The target is a protein containing a phage tail assembly chaperone-like domain. Its site combines a helical surface with adjoining loops, and the binder is a 119-residue nanobody. All structures and binding outcomes here come from computation, and none has been measured.

Target sequence: MAKLRVLTKEERIRRAWAALRAERNRRLADADWIVVRAYERGEPVPEEWANYRQALRDLPGILTDEQVLAGDVPWPVRPDETTKEKIGGGAP

Starting binder: QVQLQESGGGLVQAGGSLRLSCAASGITFDIHAMAWYRQTPGKQRERIAIIWKGNNINYVDSVKGRFTISRDDAKNTMYLQMNSLIPEDTAVYYCNLNTKEDGRGAQFWGRGTQVTVSS

Predicted starting complex, target first:
């Protein structure tokens, strides 16, 4: 028979932080393309994208356990969402 | 000593506008984010807008399109332009400043300013 276990508060906090950091890392990786594009073109990373990526790195340091548990996370907004720029459209 | 001073609150009719200011003094370190919170009696404080260094902005849905947050880093001042106010916006509004101290997050809070929207 499978045992059913109730998570402790400490376990819920730990899982919530792990999930937050995983999602933050996924969003950083999703923004790697702008760094690669800048490099291939011999251009600096656009300032709004550099600031976006830095805000993602800073995000865990400004949250409390309660905010993370509640999902009250003020995710930085991708710069291309404010301009409605499409990302990743393929050319043949 | 970090101090945050809110101003610009008051009584306004529904549909009206207010502009809140938060002046920060005693800052000797980088500010990573500044935010506005609000609180009604008997409820927990809620964040309604945050502005990150470099002007990345996030709003909660209930104020999106009506409120505009901005910051002037040269003056260490944050603003909240509040348009199309409704009675549900009635609350004490708090300024919040987020920074790192010793590699850990540190938060500072203002004393709050009352906003009252009459129907």
């Amino acid at each position: 028979m499978a045992k059913l276990r109730v998570l402790t508060k400490e376990e819920r906090i730990r899982r919530a932080w792990a999930a937050l950091r995983a999602e933050r890392n996924r969003r950083l990786a999703d923004a790697d393309w702008i760094v690669v594009r800048a490099y291939e073109r011999g251009e600096p990373v656009p300032e709004e994208w550099a600031n976006y990526r830095q805000a993602l790195r800073d995000l865990p340091g400004i949250l409390t356990d309660e905010q993370v548990l509640a999902g009250d996370v003020p995710w930085p907004v991708r710069p291309d969402e404010t301009t409605k720029e499409k990302i990743g459209g393929g050319a043949p | 000593q970090v101090q945050l001073q809110e101003s610009g609150g008051g009584l306004v009719q529904a549909g009206g506008s207010l502009r809140l200011s938060c002046a920060a003094s005693g800052i000797t370190f980088d500010i990573h984010a500044m935010a506005w919170y609000r609180q009604t009696p008997g409820k927990q404080r809620e964040r309604i807008a945050i502005i990150w260094k470099g002007n990345n902005i996030n709003y909660v849905d209930s104020v999106k399109g009506r409120f505009t947050i901005s910051r002037d880093d040269a003056k260490n001042t944050m603003y909240l332009q509040m348009n199309s106010l409704i009675p549900e916006d009635t609350a004490v509004y708090y300024c919040n400043l987020n920074t790192k101290e010793d590699g850990r997050g540190a938060q500072f809070w203002g004393r709050g300013t009352q906003v009252t929207v009459s129907s």

Numbering runs sequentially along each chain, without an antibody scheme. The site includes target Ala55, Asp58, Leu59, Ile62 and Gln67 in helices, and the loop from Asp72 to Val77. The starting binder is the first running best.

The first mutant is Ile50Phe in CDR2, where the isoleucine rests against target Pro74. With this change, predicted affinity falls sharply. No reliable pose emerges, so new contacts cannot be assigned, but an aromatic ring may be too large for the space beside the proline.

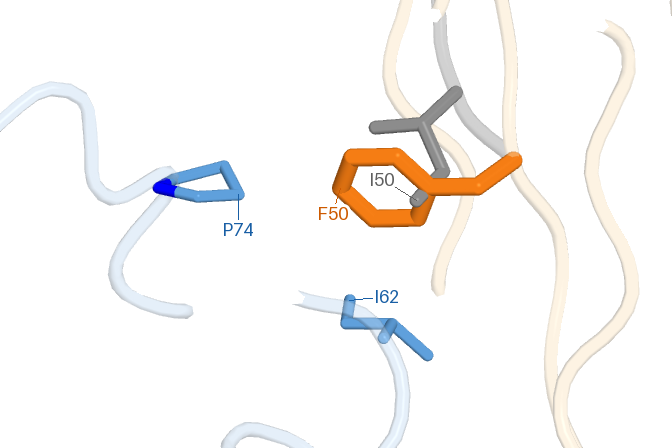
Ile50Phe beside target Ile62 and Pro74, with the old side chain gray, the new one orange and target residues blue. In every panel, a dashed line is a polar contact in that particular model; the text follows the consensus of the predictions, so the two can differ.

Asn58Leu replaces a CDR2 asparagine that hydrogen-bonds to the backbone of target Trp75. Calculations indicate that it disfavors complex formation. The leucine lies against target Pro74, Trp75 and Val77 but cannot make the hydrogen bond, and binder Lys100 loses its salt bridge to target Asp58. The added nonpolar contact apparently does not repay these losses.

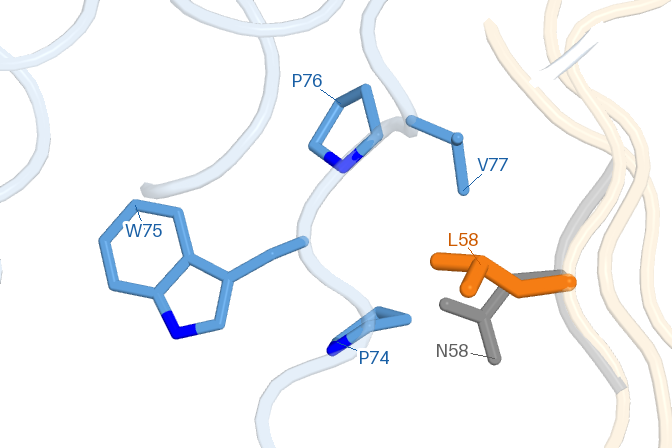
Asn58Leu beside target Pro74, Trp75, Pro76 and Val77.

Gly54Asn+Asn58Leu+Gly105Phe combines that leucine with changes to glycines in CDR2 and CDR3, which graze target Asn51 and Gly61 respectively. Modelled binding is severely impaired. The complex has no dependable structure, and the extra damage cannot be assigned to either glycine replacement.

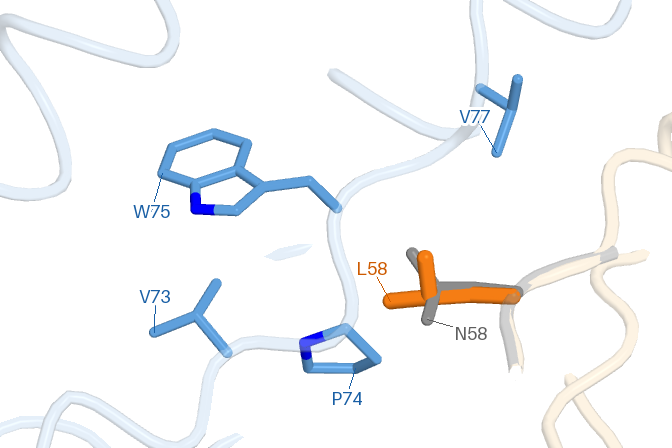
Asn58Leu laid onto the earlier pose, near target Val73, Pro74, Trp75 and Val77.

Trp52Arg+Asn58Tyr+Gly105Leu revisits two of those positions and replaces the CDR2 tryptophan that covers target Ala55, Asp58, Leu59, Ile62 and Pro76. The model expects binding to fall steeply. Again no trustworthy pose appears. A charged arginine plausibly suits this mostly nonpolar patch poorly, although it is not tested alone.

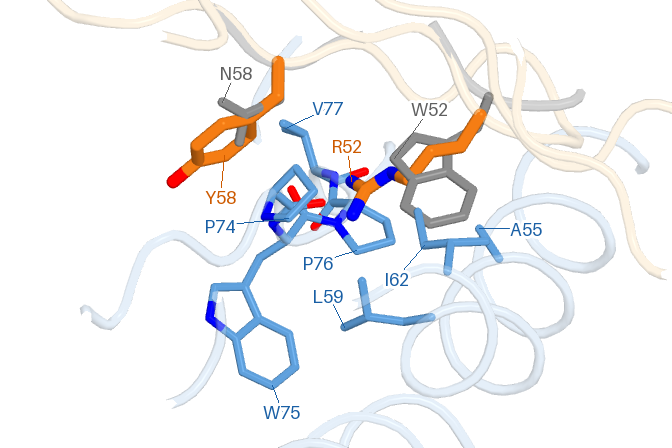
Trp52Arg and Asn58Tyr laid onto the earlier pose, with target Ala55, Leu59, Ile62 and Pro74 through Val77.

Gly105Ser alters only the CDR3 glycine that brushes target Gly61. Predicted affinity rises, and this mutant becomes the running best. The serine makes the same faint contact, so the contacts do not explain the gain.

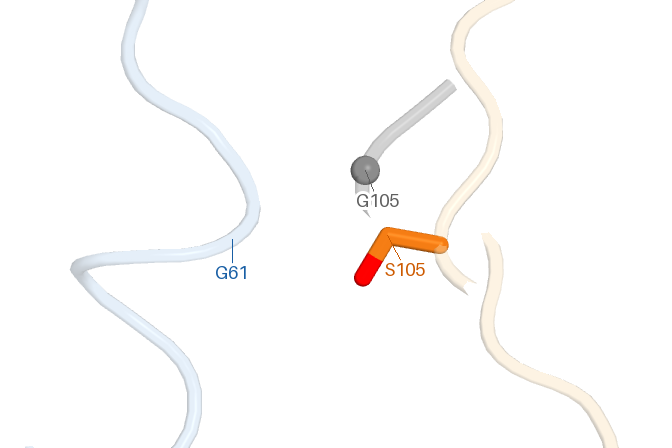
Gly105Ser beside target Gly61.

Ala33Val+Thr99Ile+Ser105Gly restores that glycine and adds two branched nonpolar side chains. Beforehand, Ala33 in CDR1 just reaches target Ile62, and Thr99 in CDR3 has no lasting target contact. Calculations indicate that the combination favors complex formation, making it the running best.

The pose shifts: Val33 meets target Pro74, Ile99 grazes target Ile62, and Gly105 forms a backbone-to-backbone hydrogen bond with target Gly61. Binder Trp52 gains a hydrogen bond to the backbone of target Pro74, and framework Arg47 moves its own from the backbone of target Asp72 to that of Val73. Binder His32 gains contact with target Ile62, while His32 and Tyr37 lose hydrogen bonds to target Asp58 and Gln67 respectively. The new seating may explain the gain, but no single change can be credited.

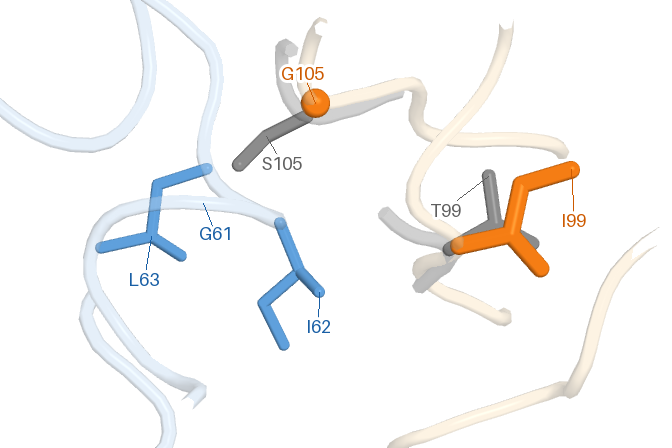
Ser105Gly and Thr99Ile near target Gly61, Ile62 and Leu63, with the old binder laid onto the new pose.

Asn98Arg replaces a CDR3 residue that now lies against target Ile62 and hydrogen-bonds to both its backbone and target Gln67. Predicted binding is impaired. Arginine keeps the Ile62 contacts but loses the bond to Gln67. Binder Gln107 also stops packing against Gln67, and binder Gly54 loses a backbone hydrogen bond to target Asn51. The short amide probably fits between its two partners better.

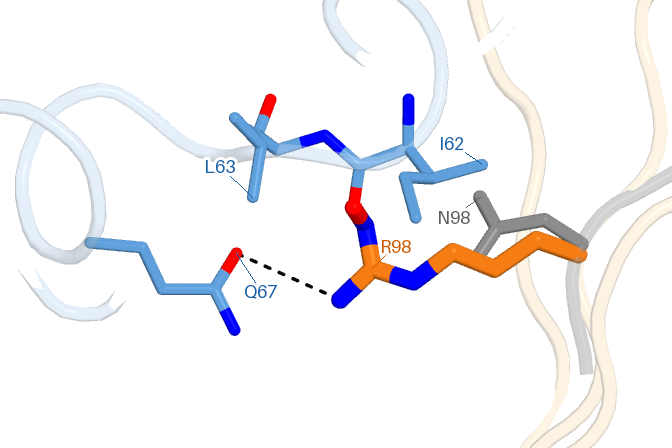
Asn98Arg near target Ile62, Leu63 and Gln67, with the old binder laid onto the new pose.

Ile99Asn puts a polar side chain where isoleucine only skims target Ile62. The model expects a large fall in binding. Asn99 has no stable target contact, the pose shifts, and binder Arg47 and Asn98 lose their hydrogen bonds to the backbones of target Val73 and Ile62. The effect seems indirect, perhaps through the shape of CDR3.

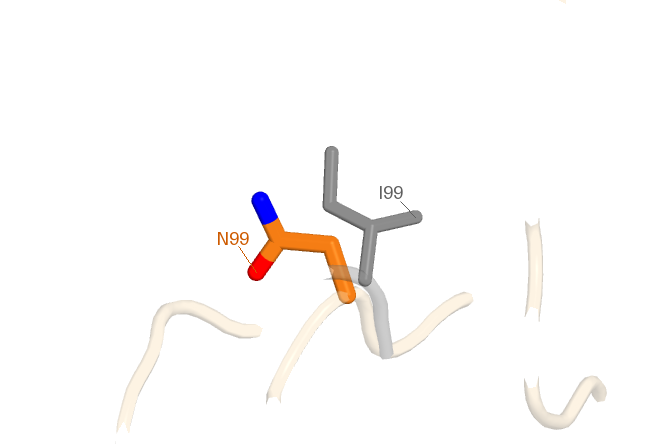
Ile99Asn, with the old binder laid onto the new pose and no target residue close enough to draw.

Ile50Thr+Gly54Ser+Gly105Arg replaces the isoleucine on target Pro74 and the two glycines whose backbones hydrogen-bond to target Asn51 and Gly61. Computed affinity holds about steady, and the changes are not kept. Thr50 hardly reaches Pro74, and Ser54 rests against Asn51 without the hydrogen bond. Arg105 stretches across target Trp17, Gly61, Ile62 and Leu63, hydrogen-bonds to the Leu63 backbone and forms a salt bridge with target Asp65. These additions may simply offset the lost packing and backbone bonds.

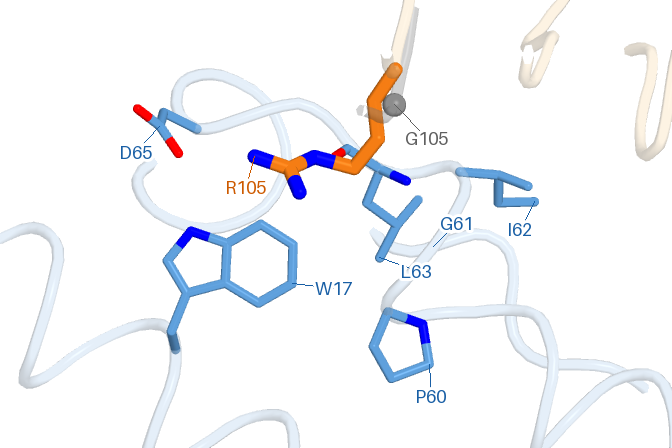
Gly105Arg beside target Trp17, Pro60, Gly61, Ile62, Leu63 and Asp65.

His32Asn+Asn56Gln+Ile99Ala changes one residue in each CDR. His32 contacts target Asp58 and Ile62, Asn56 sits against target Pro76 and Val77 and hydrogen-bonds to the latter's backbone, and Ile99 skims target Ile62. Calculations indicate that the set is roughly neutral toward complex formation, and the running best stands. Asn32 retains the Ile62 contact, Gln56 scarcely reaches Val77, and Ala99 grazes Ile62. The thinner contacts do not explain this tolerance, but bulk at position 99 appears dispensable in this combination.

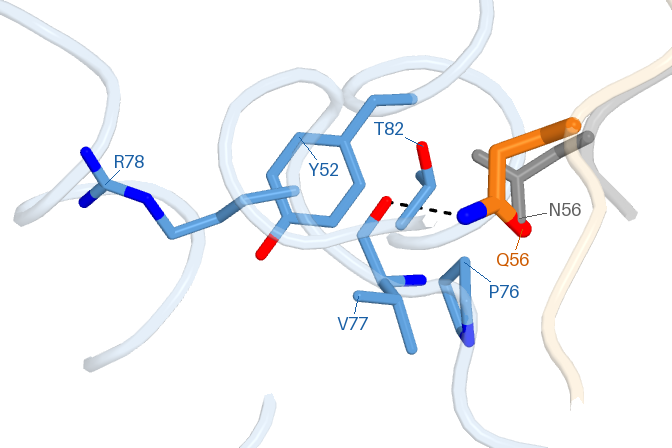
Asn56Gln near target Tyr52, Pro76, Val77, Arg78 and Thr82.

Trp52Phe+Gly105Glu+Gln107Ile shrinks the aromatic residue covering target Ala55, Leu59, Ile62 and Pro76, and replaces the CDR3 partners of target Gly61 and Gln67. Modelled binding is greatly impaired. In a shifted pose, Phe52 keeps only Ala55 and Pro76 and loses the hydrogen bond to the backbone of target Pro74, while Glu105 and Ile107 merely brush Gly61. Binder His32 and Asn58 recover their starting hydrogen bonds, but Val33 leaves target Pro74 and Arg47 loses its bond to target Val73. The smaller ring, which has no hydrogen-bond donor, is a plausible contributor, though the other changes may share responsibility.

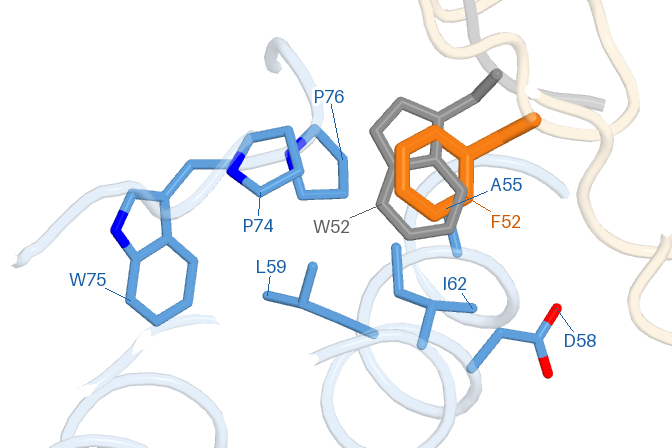
Trp52Phe among target Ala55, Asp58, Leu59, Ile62 and Pro74 through Pro76.

Gly54Ala+Asn56Tyr+Gly105Asn changes three residues that hydrogen-bond to target Asn51, Val77 and Gly61 respectively. The model expects binding to drop markedly. Ala54 only skims Asn51, while Tyr56 lies against target Asn51, Tyr52 and Pro76 and keeps a bond to the Val77 backbone. Asn105 contacts target Ile62 and bonds to the backbones of target Gly61 and Leu63. The pose shifts, however, and binder Val33 loses its packing against target Pro74, Trp52 its hydrogen bond there, and His32 its contact with target Asp58. The new contacts may come at the expense of the central fit.

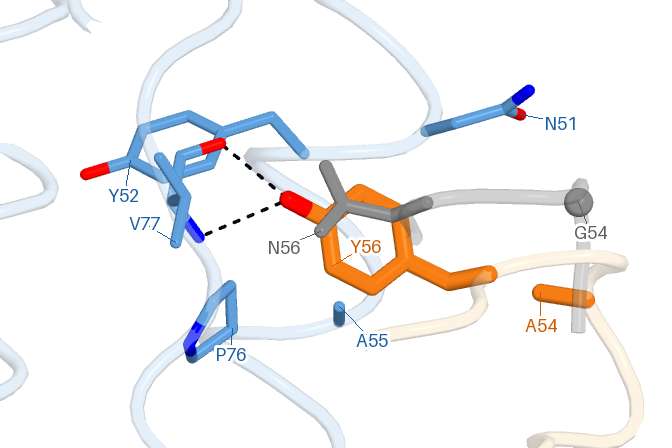
Asn56Tyr and Gly54Ala near target Asn51, Tyr52, Ala55, Pro76 and Val77.

Gly54Ala+Asn58Ser+Asn98Glu replaces the glycine bonded to target Asn51, the asparagine now resting on target Val77, and the asparagine linking target Ile62 and Gln67. Predicted affinity falls by a wide margin. The binder adopts a different pose, with Ala54 near target Gln67, Ser58 hydrogen-bonded to target Asp58, and Glu98 against target Val77. Glutamate cannot donate hydrogen bonds as asparagine does, which could help dislodge the binder, but its effect is not isolated.

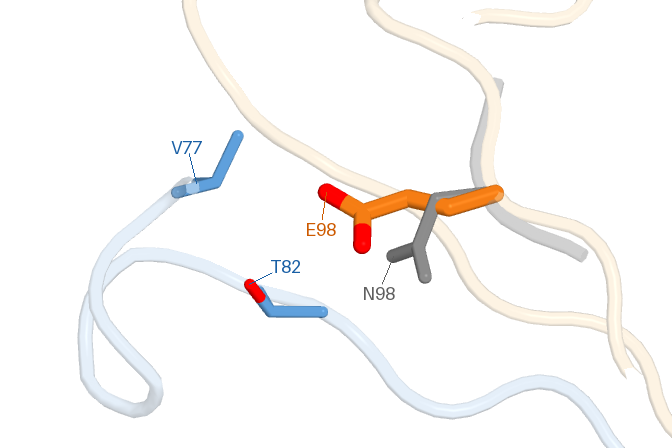
Asn98Glu near target Val77 and Thr82, with the old binder laid onto the new pose.

Asn58Ala shortens the CDR2 side chain that leans on target Val77. Calculations indicate little effect on complex formation, and the running best is unchanged. Alanine still contacts Val77. The asparagine no longer has its starting hydrogen bond to target Trp75 in this pose, so a methyl group seems sufficient.

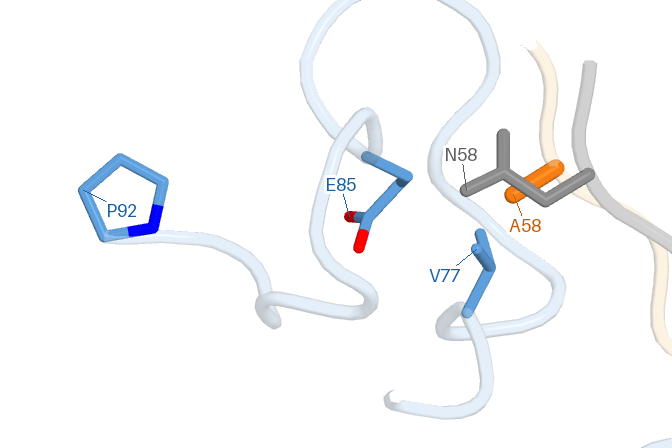
Asn58Ala near target Val77, Glu85 and Pro92.

Gly54Arg adds a long, charged side chain to the CDR2 residue whose backbone bonds to target Asn51. Predicted binding is preserved, and the change is not carried forward. Arg54 lies against Asn51 without that bond, suggesting a roughly even exchange and room for a side chain here.

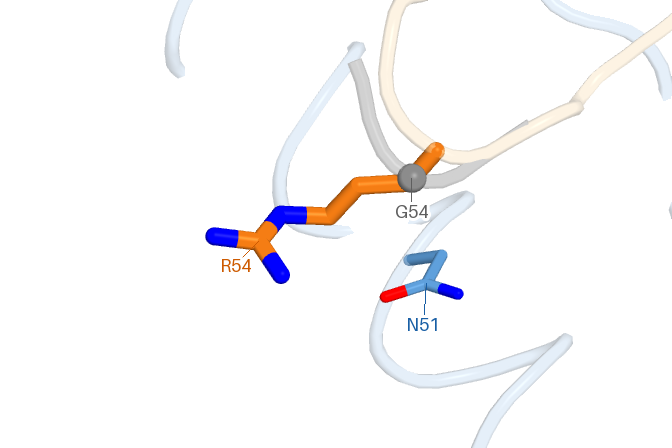
Gly54Arg beside target Asn51.

Phe29Ser+Asn58Ala+Asp102Gly returns to the asparagine on target Val77 and also changes two residues, in CDR1 and CDR3, with no persistent target contact. The model expects binding to rise, and this mutant becomes the running best. Ala58 keeps the Val77 contact, while Ser29 and Gly102 remain off the interface. Because Asn58Ala alone is neutral, the gain probably involves one or both of the other changes. The contacts do not explain it, though altered loop shape or flexibility might.

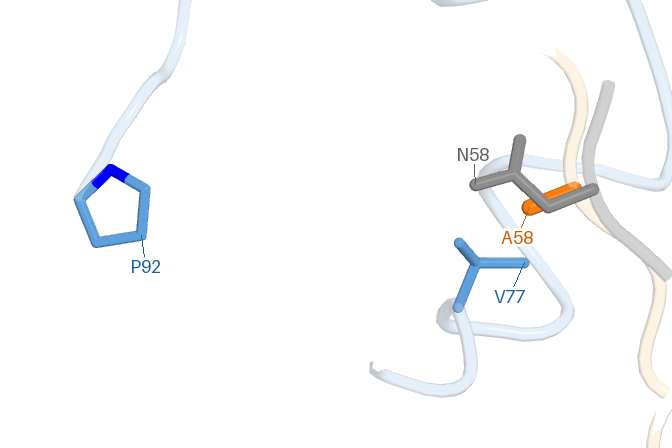
Asn58Ala near target Val77 and Pro92.

The overall best is this last mutant, which differs from the start by Phe29Ser+Ala33Val+Asn58Ala+Thr99Ile+Asp102Gly. It is predicted to bind far better than the starting binder, and its interface is modelled with confidence.

Final binder: QVQLQESGGGLVQAGGSLRLSCAASGITSDIHVMAWYRQTPGKQRERIAIIWKGNNIAYVDSVKGRFTISRDDAKNTMYLQMNSLIPEDTAVYYCNLNIKEGGRGAQFWGRGTQVTVSS

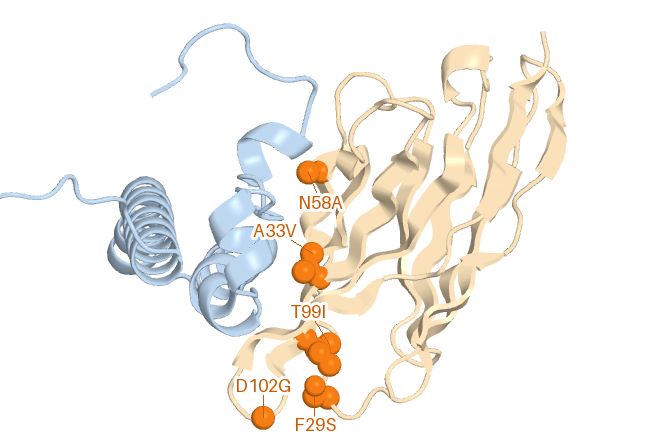
The final complex, with the target pale blue, the binder pale orange and side chains that differ from the start as orange spheres.

The predictions favor a binder that covers the nonpolar patch between the target's helix and loop while hydrogen-bonding to nearby backbone. At the center, binder Trp52 supplies a broad aromatic surface for target Ala55, Leu59, Ile62 and Pro76, and a bond to the Pro74 backbone. Branched aliphatic residues at binder positions 33 and 50 meet that proline. Around them, binder Arg47 and Tyr37 engage target Asp72, although neither is varied, and the short amide of binder Asn98 links target Ile62 and Gln67. Binder Gly54, Asn56 and Gly105 add hydrogen bonds, but each accepts a replacement in some setting. Alanine suffices at binder position 58, and isoleucine suits position 99.

The predictions argue against phenylalanine at binder position 50, arginine at 98, asparagine at 99 and, in the starting pose, leucine at 58. Both mutants that replace Trp52 also fare much worse, though each carries other changes. Extra peripheral contacts do not by themselves raise predicted affinity, so the favored course is to preserve the seating on target Ile62 and Pro74 while also exploring loop residues outside the interface.